Designing a minibinder against a Lentzea primase/polymerase domain

The target is the N-terminal region of a bifunctional DNA primase/polymerase from Lentzea jiangxiensis.

Target sequence: MHGDPRPAGRSARWYSTVMGWRTDADESGGRLLLGRGIVAIDVPASWAPAVRATLERVERCTPALLLATTEPRVVFLAEADTSVLGQFQLPVGARFLTAPTMLRLPLASTAEQGGTIWYCPPDPAHRWLFPAGAVLQAVESAAAGGDASARPRRAGNSLFIG

Starting binder, 85 residues: MSEAARRAPRRAVEAAREYIRRNAEDPRAIKLNSFITERDGEYRFSVLLVNKRTGDMLMFRAPLGASEEEKVEGLRRLAEEILRR

Structure prediction before any mutation:
Amino acid sequence: MHGDPRPAGRSARWYSTVMGWRTDADESGGRLLLGRGIVAIDVPASWAPAVRATLERVERCTPALLLATTEPRVVFLAEADTSVLGQFQLPVGARFLTAPTMLRLPLASTAEQGGTIWYCPPDPAHRWLFPAGAVLQAVESAAAGGDASARPRRAGNSLFIG
Amino acid sequence: MSEAARRAPRRAVEAAREYIRRNAEDPRAIKLNSFITERDGEYRFSVLLVNKRTGDMLMFRAPLGASEEEKVEGLRRLAEEILRR
């Protein structure tokens, strides 16, 4: 017996029983409780296509939430790295999220109405998340290439080699 | 949970670094990072290879308790592939 996997959202119980995530259900929906090996990297949504593309060179992208607020964010879920924490510098604009932070999960009943949807949905066949270091590597690359706030340079000082 | 299970597999990583050193035109263009992650009492070993010149990125993943031979061979294949690109 298989449920029909809809892209927008799932029941709170599905996340806990199928994905094995720690969840907290309330009247407004379900929340993922970070911790117990799960962390997240929060970036501006404008960076997310580059981050996703980089991770997908390796394998299916780790689950990621799109927070569709006035300044949209994408939050990539990751496995905490016990041996190399602190080896990466976090680019300005990015945040590293840990316990006791909770993340709103898209639910079937409220997913399209809420400010949170899946950017990269979870896949029960691939329950392992990317290591945080791999996500941070992709974020560093995206921030370096996607930093559009780098002002235009004068032509003589910004050598373009074609 | 043993202390050894929480450490990077040194032999597999060193073998991969040596393969790259011996076979790459520019070994310093290849960045290698390894990670040990834990969730629900399960430990996983991952190695990320990045060719800084081309931007290519490859990753090997295995349970940390996988055999040393499996880790060495998997990383060697990953190193071969990143150098081919």

The target's site consists mostly of loops and helices. It mixes nonpolar residues, including V58, F88, W128 and P131, with acidic E79 and D81 and polar Q137. The binder meets it with three strands. All structures and effects described here are a model's predictions, unverified by experiment.

1. D56E with R61S: keep or toss, binding-wise? Keep; predicted binding improves. On the binder's third strand, position 56 gives up its salt bridge to target R57. Position 61 still touches target W128 but loses salt bridges to E59 and E79 and a hydrogen bond to the L129 backbone. Binder T37 and R44 also lose contacts, while binder N33 gains target F88 and binder R39 gains target G37 and E79. These gains may compensate, though the contacts do not fully explain the result. Both replacements enter the running best, with neither separately credited.

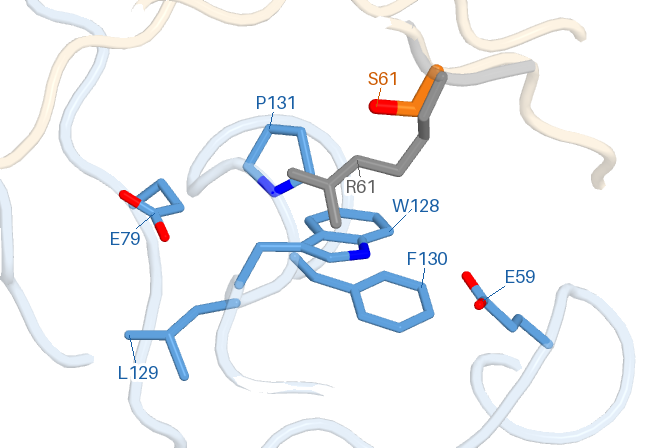
R61S is shown with the old side chain in gray, the new in orange, and target residues including E59, E79 and W128 in blue. Here and below, any dashes link polar atoms that lie close in one sampled model; the text follows the consensus of the predictions, so the two can differ.

2. Is I36L with M57F a downgrade from the running best? Yes, a large predicted downgrade. Binder I36, on the first strand, hydrogen-bonds to target D81 through its backbone, and binder M57, on the third, rests against target T54, V58 and Q137. The variant cannot be placed reliably. A rigid ring may fit those helices less well than flexible methionine, but either replacement could be responsible.

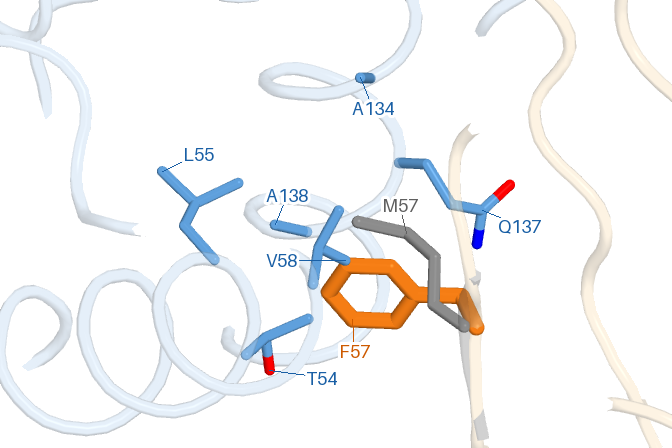
M57F is overlaid on the earlier pose, beside target T54, V58 and Q137.

3. Say we engineer R7E into the binder: gain, loss, or no real change in binding? No real change is predicted. Neither side chain at this first-helix position makes lasting contact with the target, which probably explains why reversing the charge matters so little. The running best keeps R7.

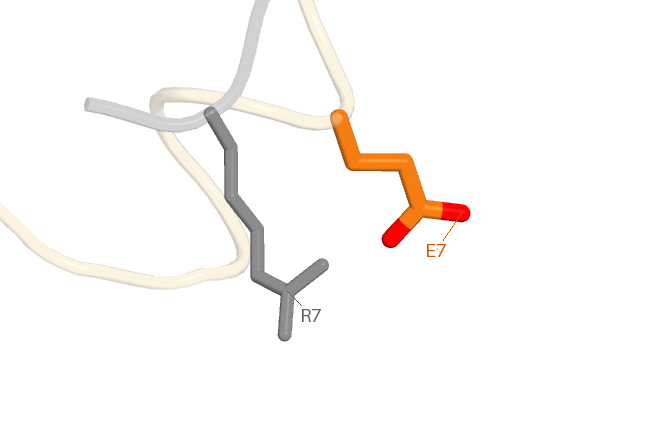
R7E is shown with the old binder overlaid on the new pose and no target residue close enough to draw.

4. What should we expect L58A with G65E to do to binding strength? Probably nothing. Binder L58, on the third strand, only grazes target V58, and alanine loses that touch. Loop position 65 has no steady contact either way. Contacts from binder N33 to target F88 and binder M59 to target W128 also disappear without evident cost. Neither replacement is carried forward.

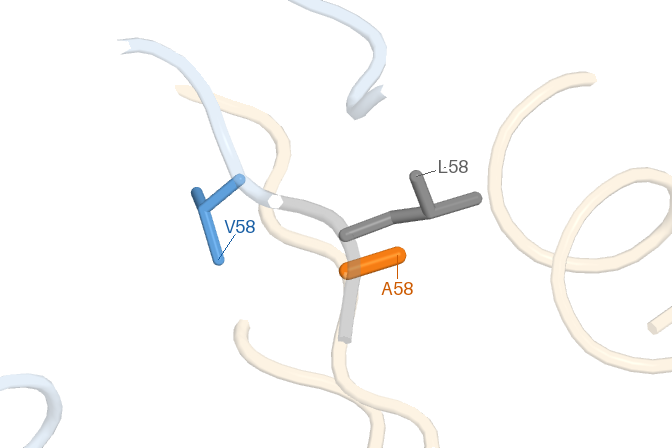
L58A is shown beside target V58.

5. What is the expected binding outcome of F35L with E38Q, relative to the running best? Likely much impaired. On the first strand, binder F35 nestles among target D81, F88, P131 and G133, whereas leucine reaches only D81 and P131. Binder position 38 loses its faint touch on target G37 and A80, the binder shifts, and its R39 leaves target G37 and E79. Losing the broad aromatic ring is a plausible cause, though E38Q may contribute.

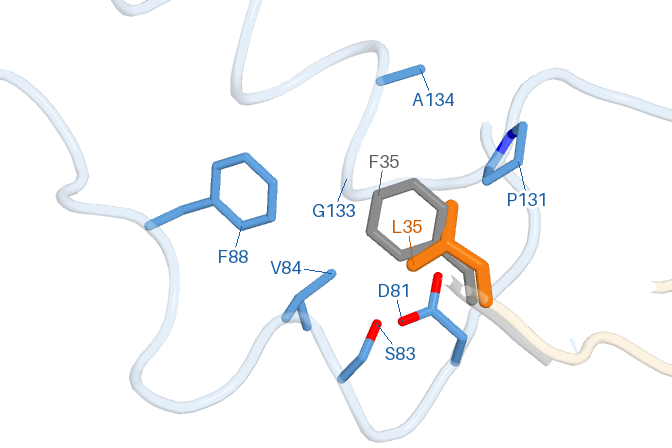
F35L is shown among target D81, F88, P131 and G133.

6. F35K with L48H: keep or toss? Toss; predicted binding worsens sharply. Lysine puts a charge in place of the binder's F35 ring, and histidine brings polarity to the second strand, where binder L48 lies against target A134 and Q137. The model finds no convincing arrangement, perhaps because both replacements sacrifice nonpolar packing.

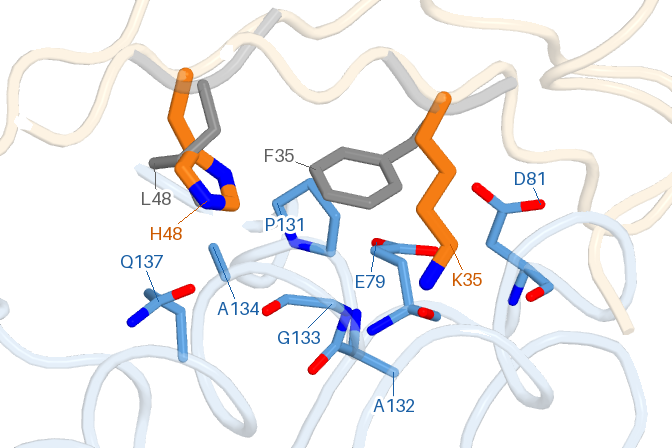
F35K and L48H are overlaid on the earlier pose, near target D81, P131, A134 and Q137.

7. Should F35R with E38A count as a downgrade? Yes, a severe one in the model. Arginine might seem a natural partner for target D81, but the variant has no dependable placement. Since binder E38 only brushes the target, losing the ring that meets target F88 and P131 is the likelier cause.

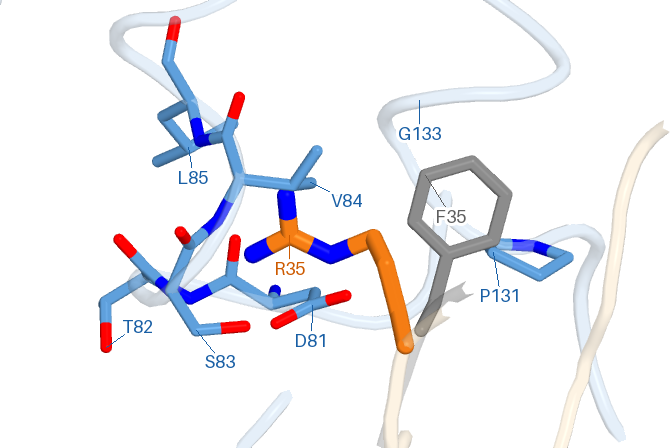
F35R is overlaid on the earlier pose, near target D81, P131 and G133.

8. Suppose we introduce F35L with R44Y: gain, loss, or no real change? A large predicted loss. Binder R44, on the second strand, leans on target W128 in the running best, but the variant's position is too uncertain to assign contacts. Both variants containing F35L fare badly, which casts suspicion on the shared replacement without isolating it.

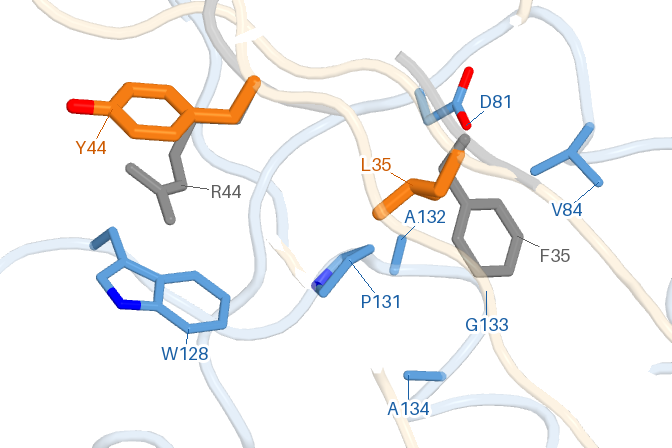
F35L and R44Y are overlaid on the earlier pose, near target D81, W128 and P131.

9. What would F35H alone do to binding strength, if anything? It is expected to weaken it greatly. The snug fit against target D81, F88, P131 and G133 gives way to an unresolved placement. Here the effect belongs to binder position 35 alone. Histidine is aromatic but smaller and more polar, so alongside leucine, lysine and arginine it suggests that this spot needs a large nonpolar ring.

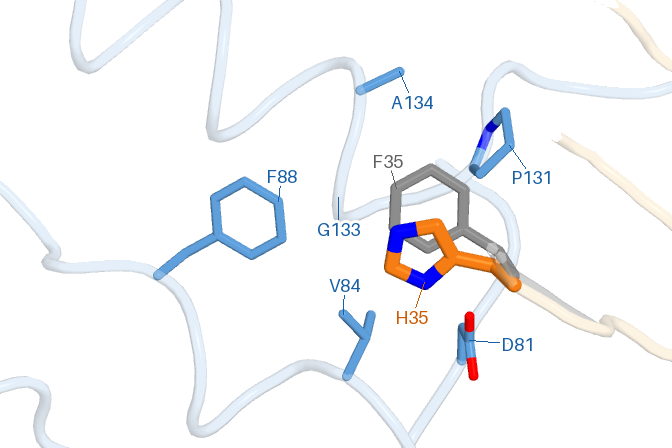
F35H is overlaid on the earlier pose, among target D81, F88, P131 and G133.

10. How is A5I with L48F expected to bind relative to the running best? Likely far worse. Binder A5, in the first helix, has no steady target contact, while binder L48 meets target A134 and Q137. No trustworthy arrangement emerges for the variant. Phenylalanine may be too bulky against that target helix, although A5I could also disturb the binder.

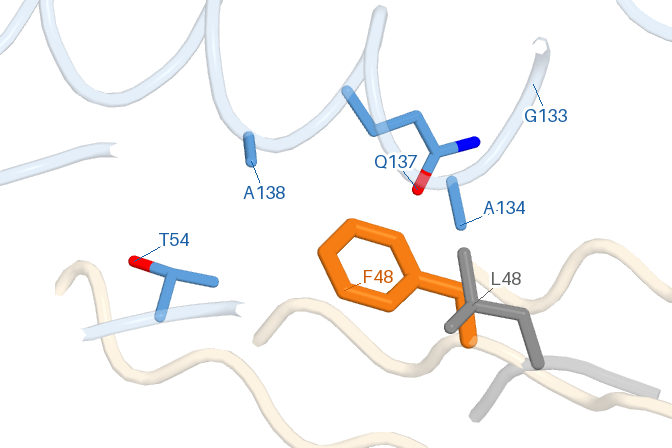
L48F is shown near target T54, A134 and Q137.

11. T37D: keep or toss? Toss; modelled binding worsens greatly. Binder T37, on the first strand, sits against target E79 and P131. With aspartate, the binder adopts a different pose in which this residue touches target W128 instead. A negative charge is probably unwelcome so near the target's acidic E79 and D81.

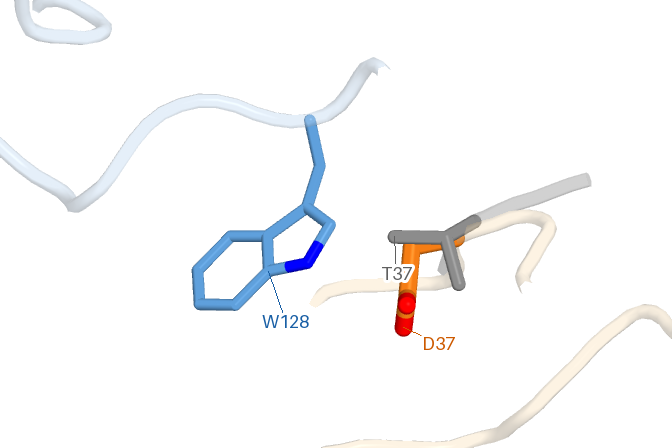
T37D is shown beside target W128, with the old binder overlaid on the new pose.

12. Would S34P with L48F be a step down from the running best? Yes, a steep predicted drop. Binder S34 has no lasting target contact, but proline removes a backbone hydrogen-bond donor and could distort the first strand. L48F may again crowd target A134 and Q137. The variant cannot be positioned with confidence, so both explanations remain open.

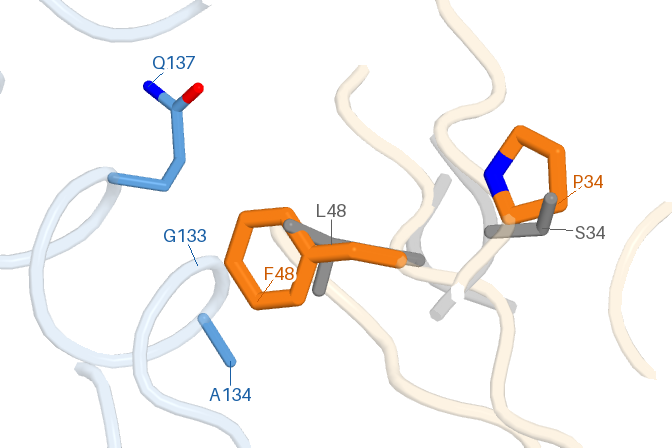
L48F and S34P are overlaid on the earlier pose, with target G133, A134 and Q137.

13. Say we make D40T with L48S: gain, loss, or no real change? A large computed loss. Binder D40, in a loop, only skims target G20, and the variant has no reliable placement. Serine may be too small and polar to cover target A134 and Q137. Histidine, phenylalanine and serine together hint that leucine suits binder position 48, though none is tested alone.

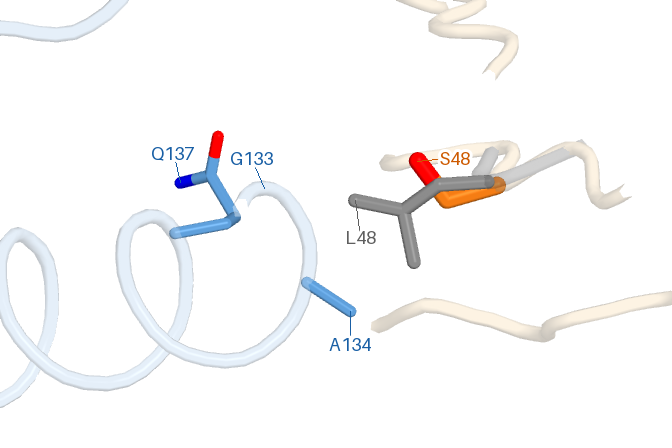
L48S is overlaid on the earlier pose, near target G133, A134 and Q137.

14. What would you expect K31H to do to binding? Probably weaken it. Binder K31, on the first strand, hydrogen-bonds to target Q137. In a different pose, histidine instead hydrogen-bonds to target D81 and Q87 and touches F88. Lysine's reach may help hold the original arrangement, and new local contacts need not make a better interface overall.

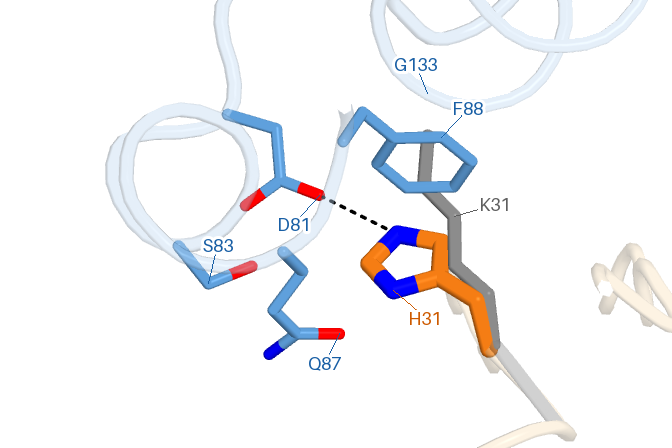
K31H is shown near target D81, Q87 and F88, with the old binder overlaid on the new pose.

15. What binding outcome is expected for N33E with I36R, against the running best? Likely impaired. The binder sits differently, and its position 33 trades target F88 for P131, bringing a negative charge close to target D81. Binder position 36 loses its backbone hydrogen bond to target D81 and merely grazes W128. Repulsion and the lost bond could both contribute.

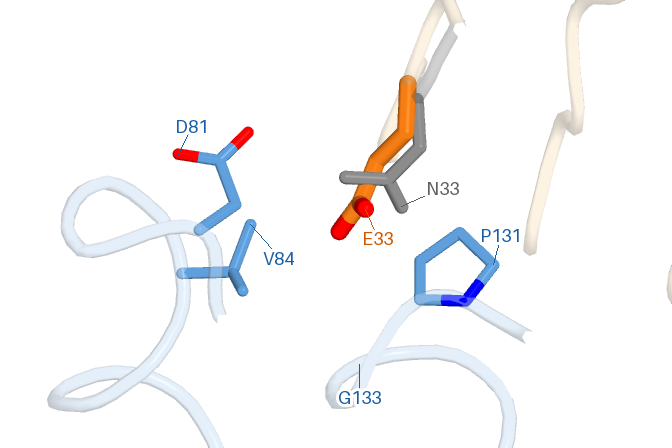
N33E is shown near target D81 and P131, with the old binder overlaid on the new pose.

16. P9A: keep or toss? Keep; predicted binding improves. Neither residue at this first-helix position makes steady contact with the target, although binder T37 regains its contact with target A80. Alanine suits a helix better than proline and may steady the fold, but the contacts alone do not explain the gain. P9A joins the running best.

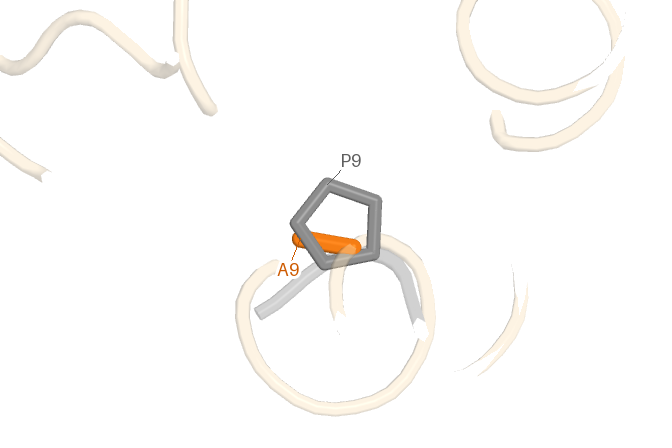
P9A is shown with no target residue close enough to draw.

The overall best design carries P9A, D56E and R61S. It is predicted to bind far better than the starting design, with a confidently modelled interface.

Final sequence: MSEAARRAARRAVEAAREYIRRNAEDPRAIKLNSFITERDGEYRFSVLLVNKRTGEMLMFSAPLGASEEEKVEGLRRLAEEILRR

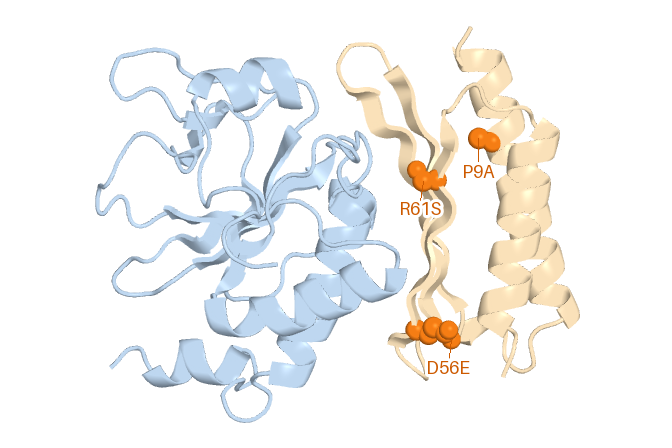
The final complex shows the target in pale blue and the binder in pale orange, with the side chains from P9A, D56E and R61S as orange spheres.

What does this target want from a binder? The predictions most clearly favor phenylalanine at binder position 35, against target D81, F88, P131 and G133, and a small, uncharged threonine at position 37, beside target E79. With less direct evidence, they favor medium-sized nonpolar side chains at binder L48 and M57, facing the target's helices. Binder V50, M59 and R44 add further packing.

Polar contacts complete the modelled interface. Binder K31 hydrogen-bonds to target Q137, binder N33 and the S34 backbone hydrogen-bond to target Q87, and binder R39 pairs with target E79. The starting salt bridges from binder positions 56 and 61 appear dispensable, and alanine is favored over proline at position 9. The predictions argue against smaller or more polar substitutes for binder F35, acidic residues next to target E79 and D81, and, more tentatively, bulky rings at binder positions 48 and 57 or polar side chains at 48.